Interviewer: The target is the probable GTP-binding protein EngB from Gammaproteobacteria.

Target sequence: MQTIKYDSAEFLTSAQKYSQCPSDTGAEVAFAGRSNAGKSSSMNTLTRNSKLARTSKTPGRTQLLNFFSLSGGDYRLVDLPGYGFAKVNRTMKEDWEENIGEYLAERVSLRGVVLVMDIRHPMTEFDQRMVEWAVQTEMPMRILLTKSDKLKKGPAKNTYLKINNELRSRAPWLSAQLYSSLKREGVNELSEWLNGQLTETID

Starting minibinder: MLRRVFLKMDYVLDKMRNMPNPTLAEIFDLLRRLDRVYEAAEEAFRGHPRSRREILEKFLEVEEEIIKAGIANRGRR

The predicted pose of the binder on its target:
Amino acid sequence: MQTIKYDSAEFLTSAQKYSQCPSDTGAEVAFAGRSNAGKSSSMNTLTRNSKLARTSKTPGRTQLLNFFSLSGGDYRLVDLPGYGFAKVNRTMKEDWEENIGEYLAERVSLRGVVLVMDIRHPMTEFDQRMVEWAVQTEMPMRILLTKSDKLKKGPAKNTYLKINNELRSRAPWLSAQLYSSLKREGVNELSEWLNGQLTETID
Amino acid sequence: MLRRVFLKMDYVLDKMRNMPNPTLAEIFDLLRRLDRVYEAAEEAFRGHPRSRREILEKFLEVEEEIIKAGIANRGRR
């Protein structure tokens, strides 16, 4: 059985649109979420690399897909641009929907999506659209309820249960988990889910 | 995962069906996108001949529909 080491993550390339993505081979999991939901922090914690997403820091480059290779095979993590950013610029929102939508709809090596949400403001309108998309396309999706350290354990658990119960009522390929980058809580659960998606055999 | 491939090919076909009078350039773009999905799926199912046959059959069905739309759109006026 193949073990993926997420601290092996290395920048591979950036793409503005689907035609610029690497060859559609192997397996990958994409991270999506609103700007400020903690997507970059979550990925940096998973990979033990506080600077993982720094290669796309050029001003005006926030709308890039960033691909990171993983050791042990043709495996990748994909950092999708934050979709809440489009509220500030309508042209960028339209570009996100066109370019990222094609990737999500047509990428065969995409095996799952981690949808990052701040536990204090979960399931925004765009989050709900992403979940509906995952239901319609049968794409495995893991809701990562970040910043769980900002709530007491009772309220955090209640939020998790409400969201997870709703997700499971919609499809068996949807699930949620609590996550805290600050405390490194939930990292192993996320890694296990990622392993399942990246190494899933077709049989 | 086979079902997800079919859904991706259906997505390309649905885009064609929602185009009133697609241009030749649009038809060629759809065919390239379908080919891209097919090639990736064929590689993903290497060693799985039954699934690869189903993928090929689906690809040919969708490809034919897109080509027919391109022929009809050139018109014979």

Every structure and outcome here is computed, and none comes from a measurement.

What happens with the binder mutations V12L and L24P?

Designer: The variant is a better predicted binder and becomes the current lead. In helix 1, V12 only grazes target E106, whereas the longer leucine rests against it. Position 24, in helix 2, has no lasting target contact either way. The added packing may help, but the two mutations aren't separated.

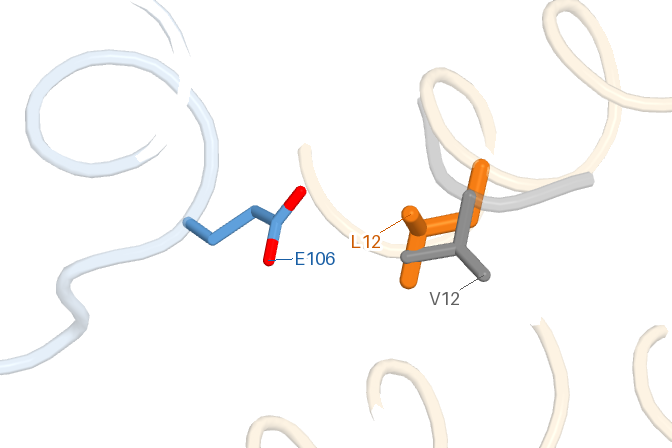
V12L beside target E106, with the old side chain gray, the new one orange and target residues blue. Dashes in these pictures mark polar contacts in a single prediction; a bond that most other predictions lack is treated as absent in the text.

Interviewer: What about L12I, R33Y and H48N?

Designer: They come out far behind in the prediction, with no reliable placement on the target. In the current lead, L12 touches target E106, R33 in helix 2 forms a salt bridge with that glutamate, and loop residue H48 lies against target I202. Tyrosine cannot keep the charge pair, though any of the mutations could be responsible.

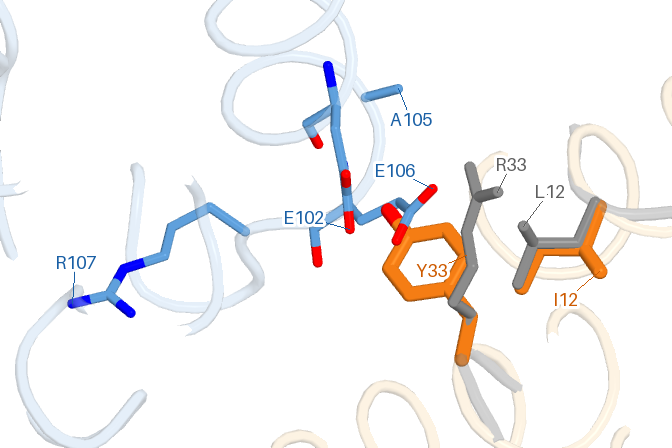
R33Y and L12I laid onto the earlier pose, near target E102, A105, E106 and R107.

Interviewer: And V37I, H48F and K68F?

Designer: That gives a much poorer predicted binder, whose position is uncertain. V37 in helix 2 normally meets target E106, and H48 meets target I202, while K68 in helix 3 has no stable contact. Extra bulk may crowd the interface, but no mutation is isolated.

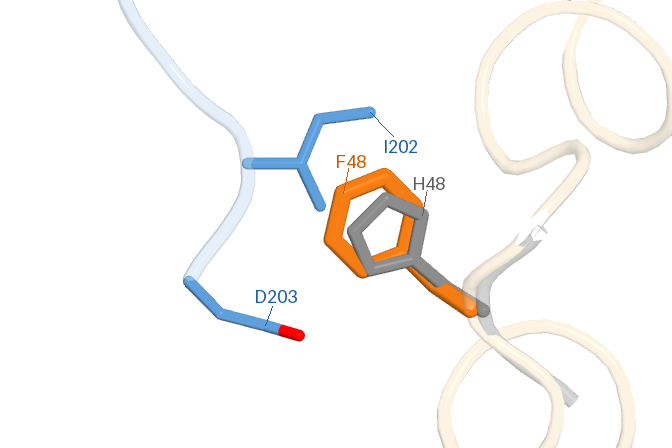
H48F laid onto the earlier pose, beside target I202 and D203.

Interviewer: How does V5Y fare alone?

Designer: It falls far behind in the prediction. V5 in helix 1 just brushes target V108, and with tyrosine no convincing complex emerges. There is probably too little room for an aromatic ring.

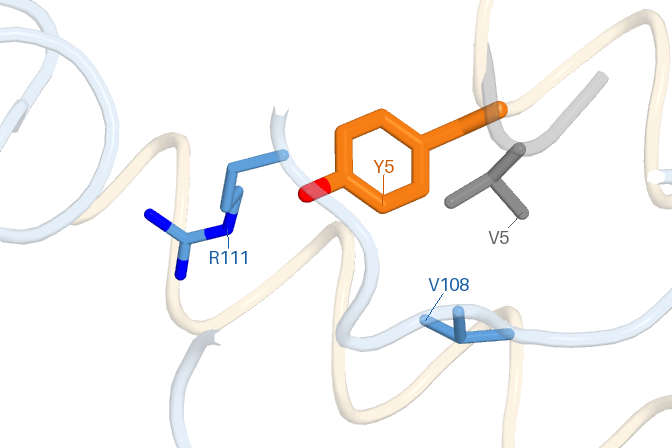
V5Y with target V108 and R111.

Interviewer: What does Y38F do?

Designer: Predicted binding is essentially unchanged, so the current lead stays. Neither ring at this helix 2 position consistently touches the target, which may explain why the hydroxyl matters little.

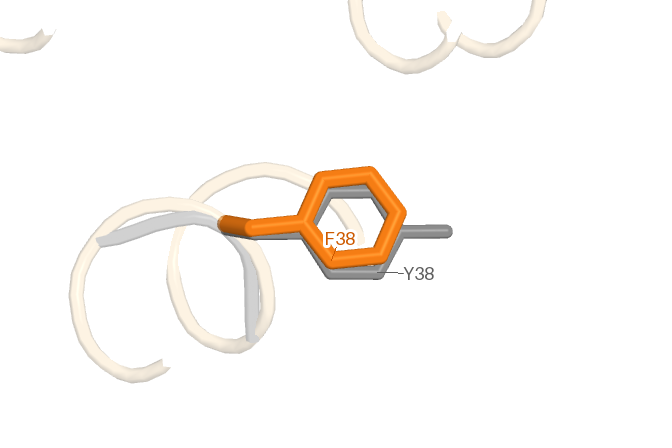
Y38F, with no target residue close enough to draw.

Interviewer: What about R4K?

Designer: It is a far poorer predicted binder, with no dependable pose. R4 in helix 1 lies against target E138 and M139 and forms a salt bridge with target E200. Lysine keeps the charge, so arginine's reach or flat guanidinium group seems to matter.

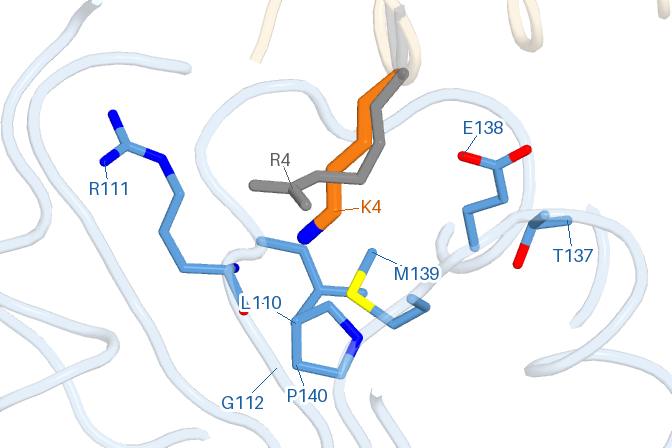
R4K laid onto the earlier pose, near target R111, E138, M139 and P140.

Interviewer: And R3N, R4D and R33N together?

Designer: The prediction puts them far behind and cannot place the binder confidently. These arginines pair with target E138, E200 and E106, respectively. Removing their positive charges and adding a negative one plausibly suits this acidic surface badly.

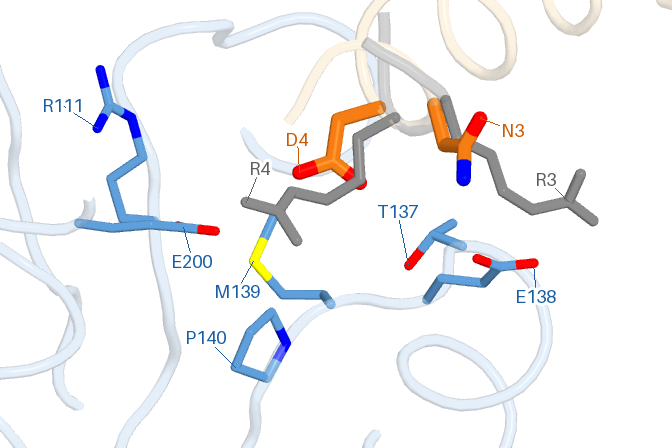
R4D and R3N laid onto the earlier pose, near target E138, M139 and E200.

Interviewer: How does K8R compare?

Designer: It comes out behind in the prediction. Like the lysine in helix 1, arginine sits against target E106, R107 and V108 and hydrogen-bonds to the R107 backbone. The contacts don't explain the drop.

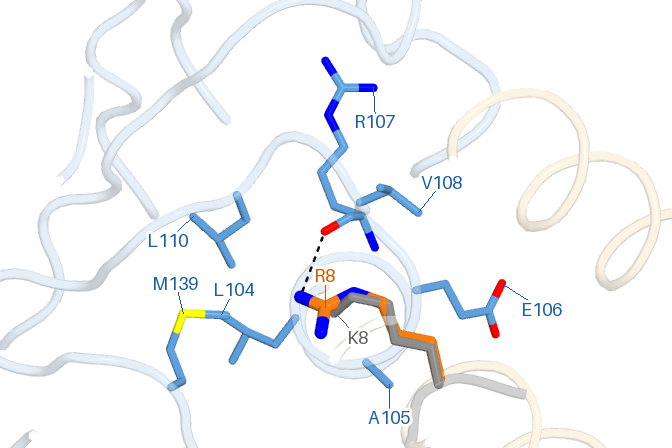
K8R with target E106, R107 and V108.

Interviewer: What happens with L12V and D29Y?

Designer: The result is a much poorer predicted binder without a trustworthy pose. L12 touches target E106, while D29 in helix 2 has no regular partner on the target. The starting design forms a modelled interface with V12, so suspicion falls on D29Y or the combination.

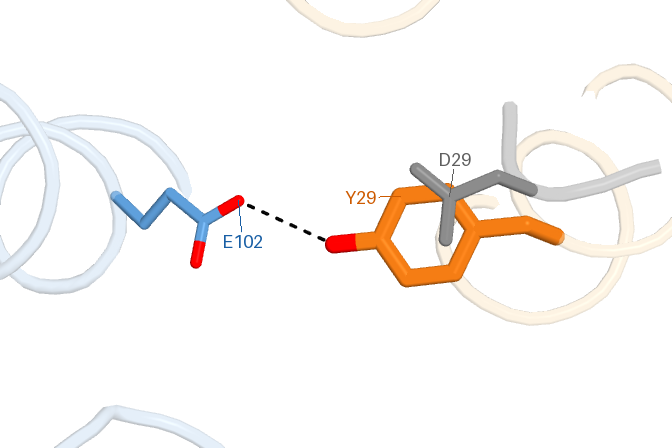
D29Y near target E102.

Interviewer: And R36I, F45V and H48Y?

Designer: This variant is a poorer predicted binder. In helix 2, isoleucine gives up R36's packing against target Y18 and its salt bridges to target E102 and E106. V45 still touches target I202, while Y48 shifts from there to target T201 and D203. Binder K8 gains a hydrogen bond to the target's L104 backbone, and binder A44 settles against I202, but these apparently don't offset the losses.

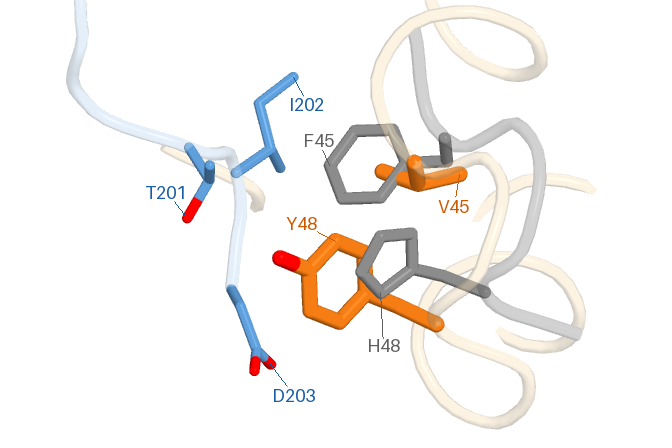
H48Y and F45V with target T201, I202 and D203.

Interviewer: What about L12R with H48M?

Designer: They land far behind in the prediction, leaving the binding arrangement unresolved. They replace side chains resting on target E106 and I202, respectively. A nearby glutamate evidently doesn't guarantee that arginine helps, although methionine could be the problem.

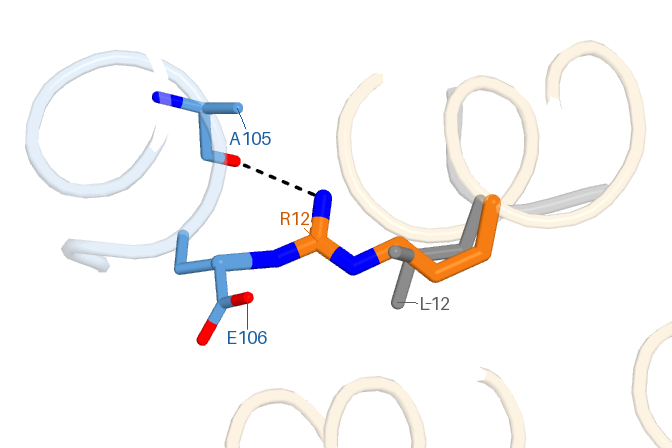
L12R beside target A105 and E106.

Interviewer: What does A44Q do?

Designer: It comes out ahead in the prediction and joins the current lead. Alanine in helix 2 hardly reaches target V108 and I202. Glutamine hydrogen-bonds to the target's G26 backbone and to its R111, so its longer, polar side chain likely helps by reaching partners that a methyl group cannot.

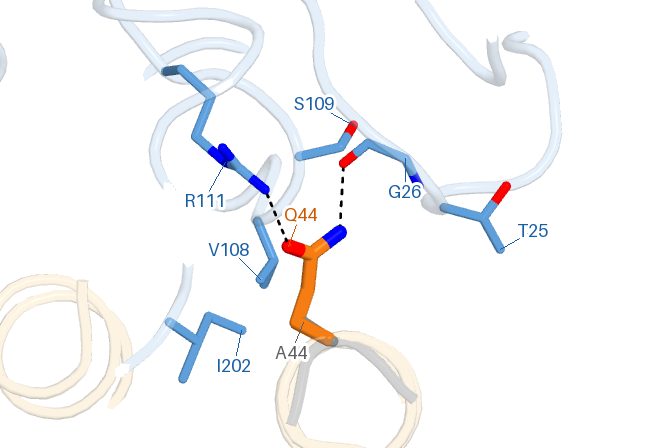
A44Q with target G26, V108, R111 and I202.

Interviewer: How about R36H?

Designer: That makes a poorer predicted binder. Histidine touches and hydrogen-bonds to target Y18 and D24, but loses the salt bridges to target E102 and E106. Although binder R33 picks up E102, both replacements at position 36 suggest that a long, positive side chain fits better.

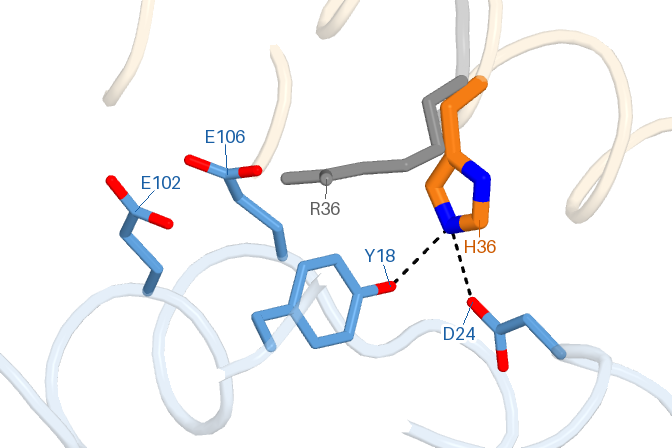
R36H with target Y18, D24, E102 and E106.

Interviewer: And R4P, L12P and A40L?

Designer: They come out behind in the prediction, and the binder sits differently. In the current lead, R4 contacts target E138, M139 and P140, L12 now only skims target E106, and A40 in helix 2 nestles against target D24 and V108. None of the replacements holds a contact. Prolines may disrupt helix 1, and leucine may be too large.

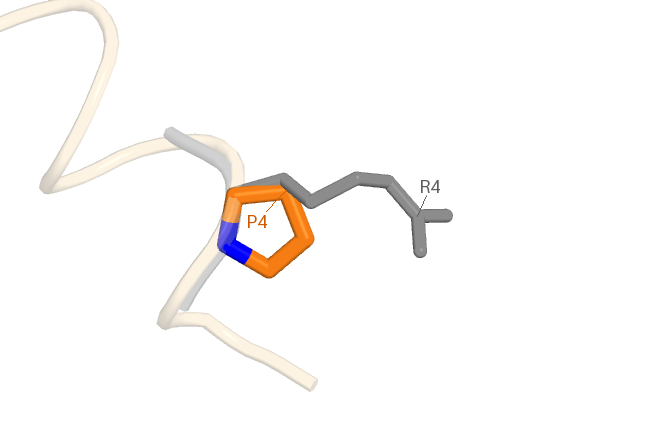
R4P with the old binder laid onto the new pose, and no target residue close enough to draw.

Interviewer: What comes of K8S with L12V?

Designer: The pair yields a poorer predicted binder. Serine hydrogen-bonds to the target's A105 backbone but loses lysine's contacts along target E106, R107 and V108. V12 meets target E106 and binder R33 gains a salt bridge to target E102, while binder R4 and L7 lose target P140 and E138, respectively. Shortening residue 8 is a plausible cause, though it isn't isolated.

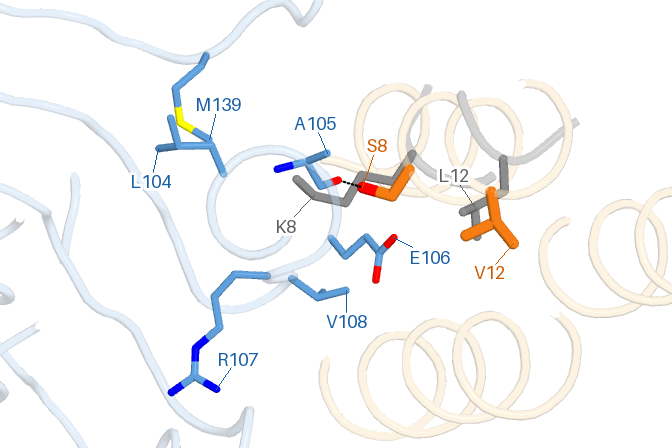
K8S and L12V with target A105, E106, R107 and V108.

Interviewer: What about D35S, E63K and G70A?

Designer: This is a far better predicted binder, and all three mutations enter the current lead. Position 35 in helix 2 and positions 63 and 70 in helix 3 make no persistent target contact before or after, so contacts don't explain it. Alanine may steady its helix, and a more positive binder may suit the acidic site, but both ideas are inferences.

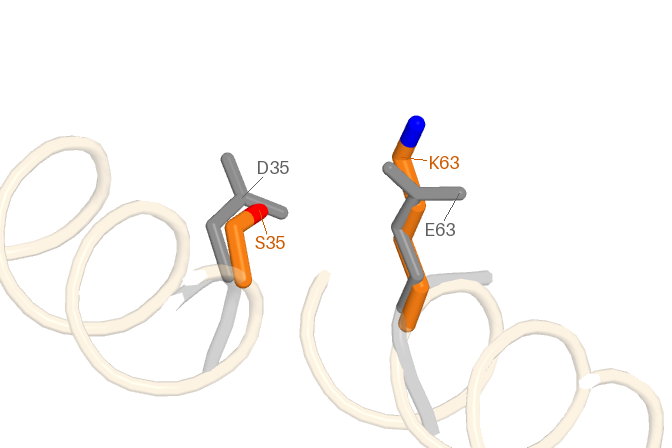
D35S and E63K, with no target residue close enough to draw.

Interviewer: And A40L with E43D?

Designer: The variant drops far behind in the prediction, with no credible docked arrangement. A40 fits against target D24 and V108, while E43, also in helix 2, lightly touches target T25. Both variants containing L40 lose ground, suggesting a tight space, though neither changes it alone.

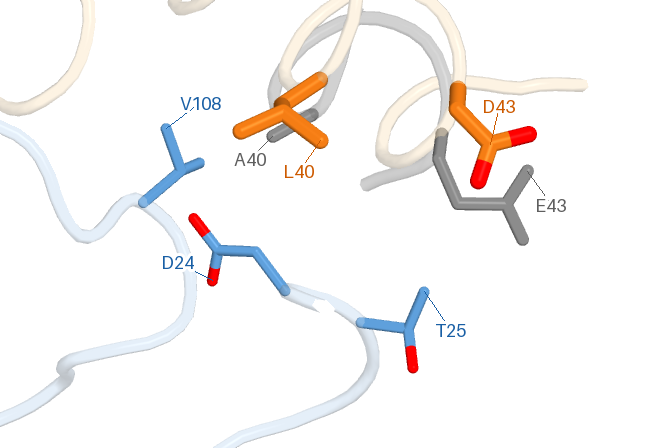
A40L and E43D with target D24, T25 and V108.

Interviewer: Which design is best overall?

Designer: The one carrying V12L, L24P, D35S, A44Q, E63K and G70A. It is a far better predicted binder than the start, with a confidently modelled interface.

Its sequence: MLRRVFLKMDYLLDKMRNMPNPTPAEIFDLLRRLSRVYEAAEEQFRGHPRSRREILEKFLEVKEEIIKAAIANRGRR

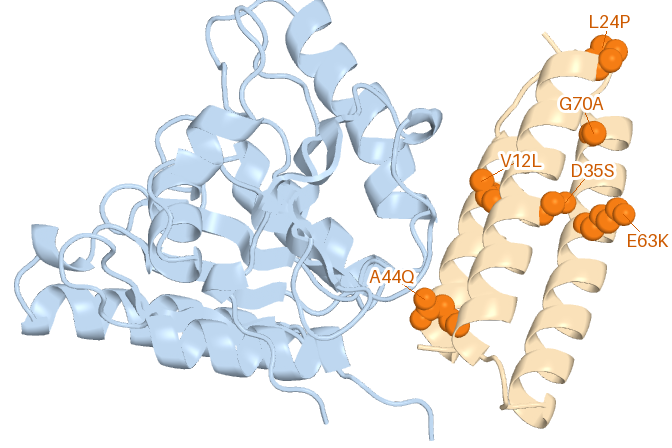
The whole final complex, with the target pale blue, the binder pale orange and side chains that differ from the start as orange spheres.

Interviewer: What does this target want from a binder?

Designer: The predictions favor arginines facing the target's glutamates: binder R3 and R4 at E138, R33 at E106, and R36 at E102 and E106. Shape appears to count alongside charge, since position 4 prefers arginine and position 8 prefers lysine, which bonds to the target's R107 backbone. Glutamine is favored at 44, reaching target G26 and R111.

Around these, the modelled packing comes from binder L7 against target T137 and E138, Y11 against target A105, L12 and V37 against target E106, a small A40 against target D24 and V108, and M1, F45 and H48 against target I202. Changes outside the interface can also improve predicted binding. The predictions disfavor removing the interface arginines or placing a large ring at position 5 and, less certainly, extra bulk at 40 or prolines within helix 1.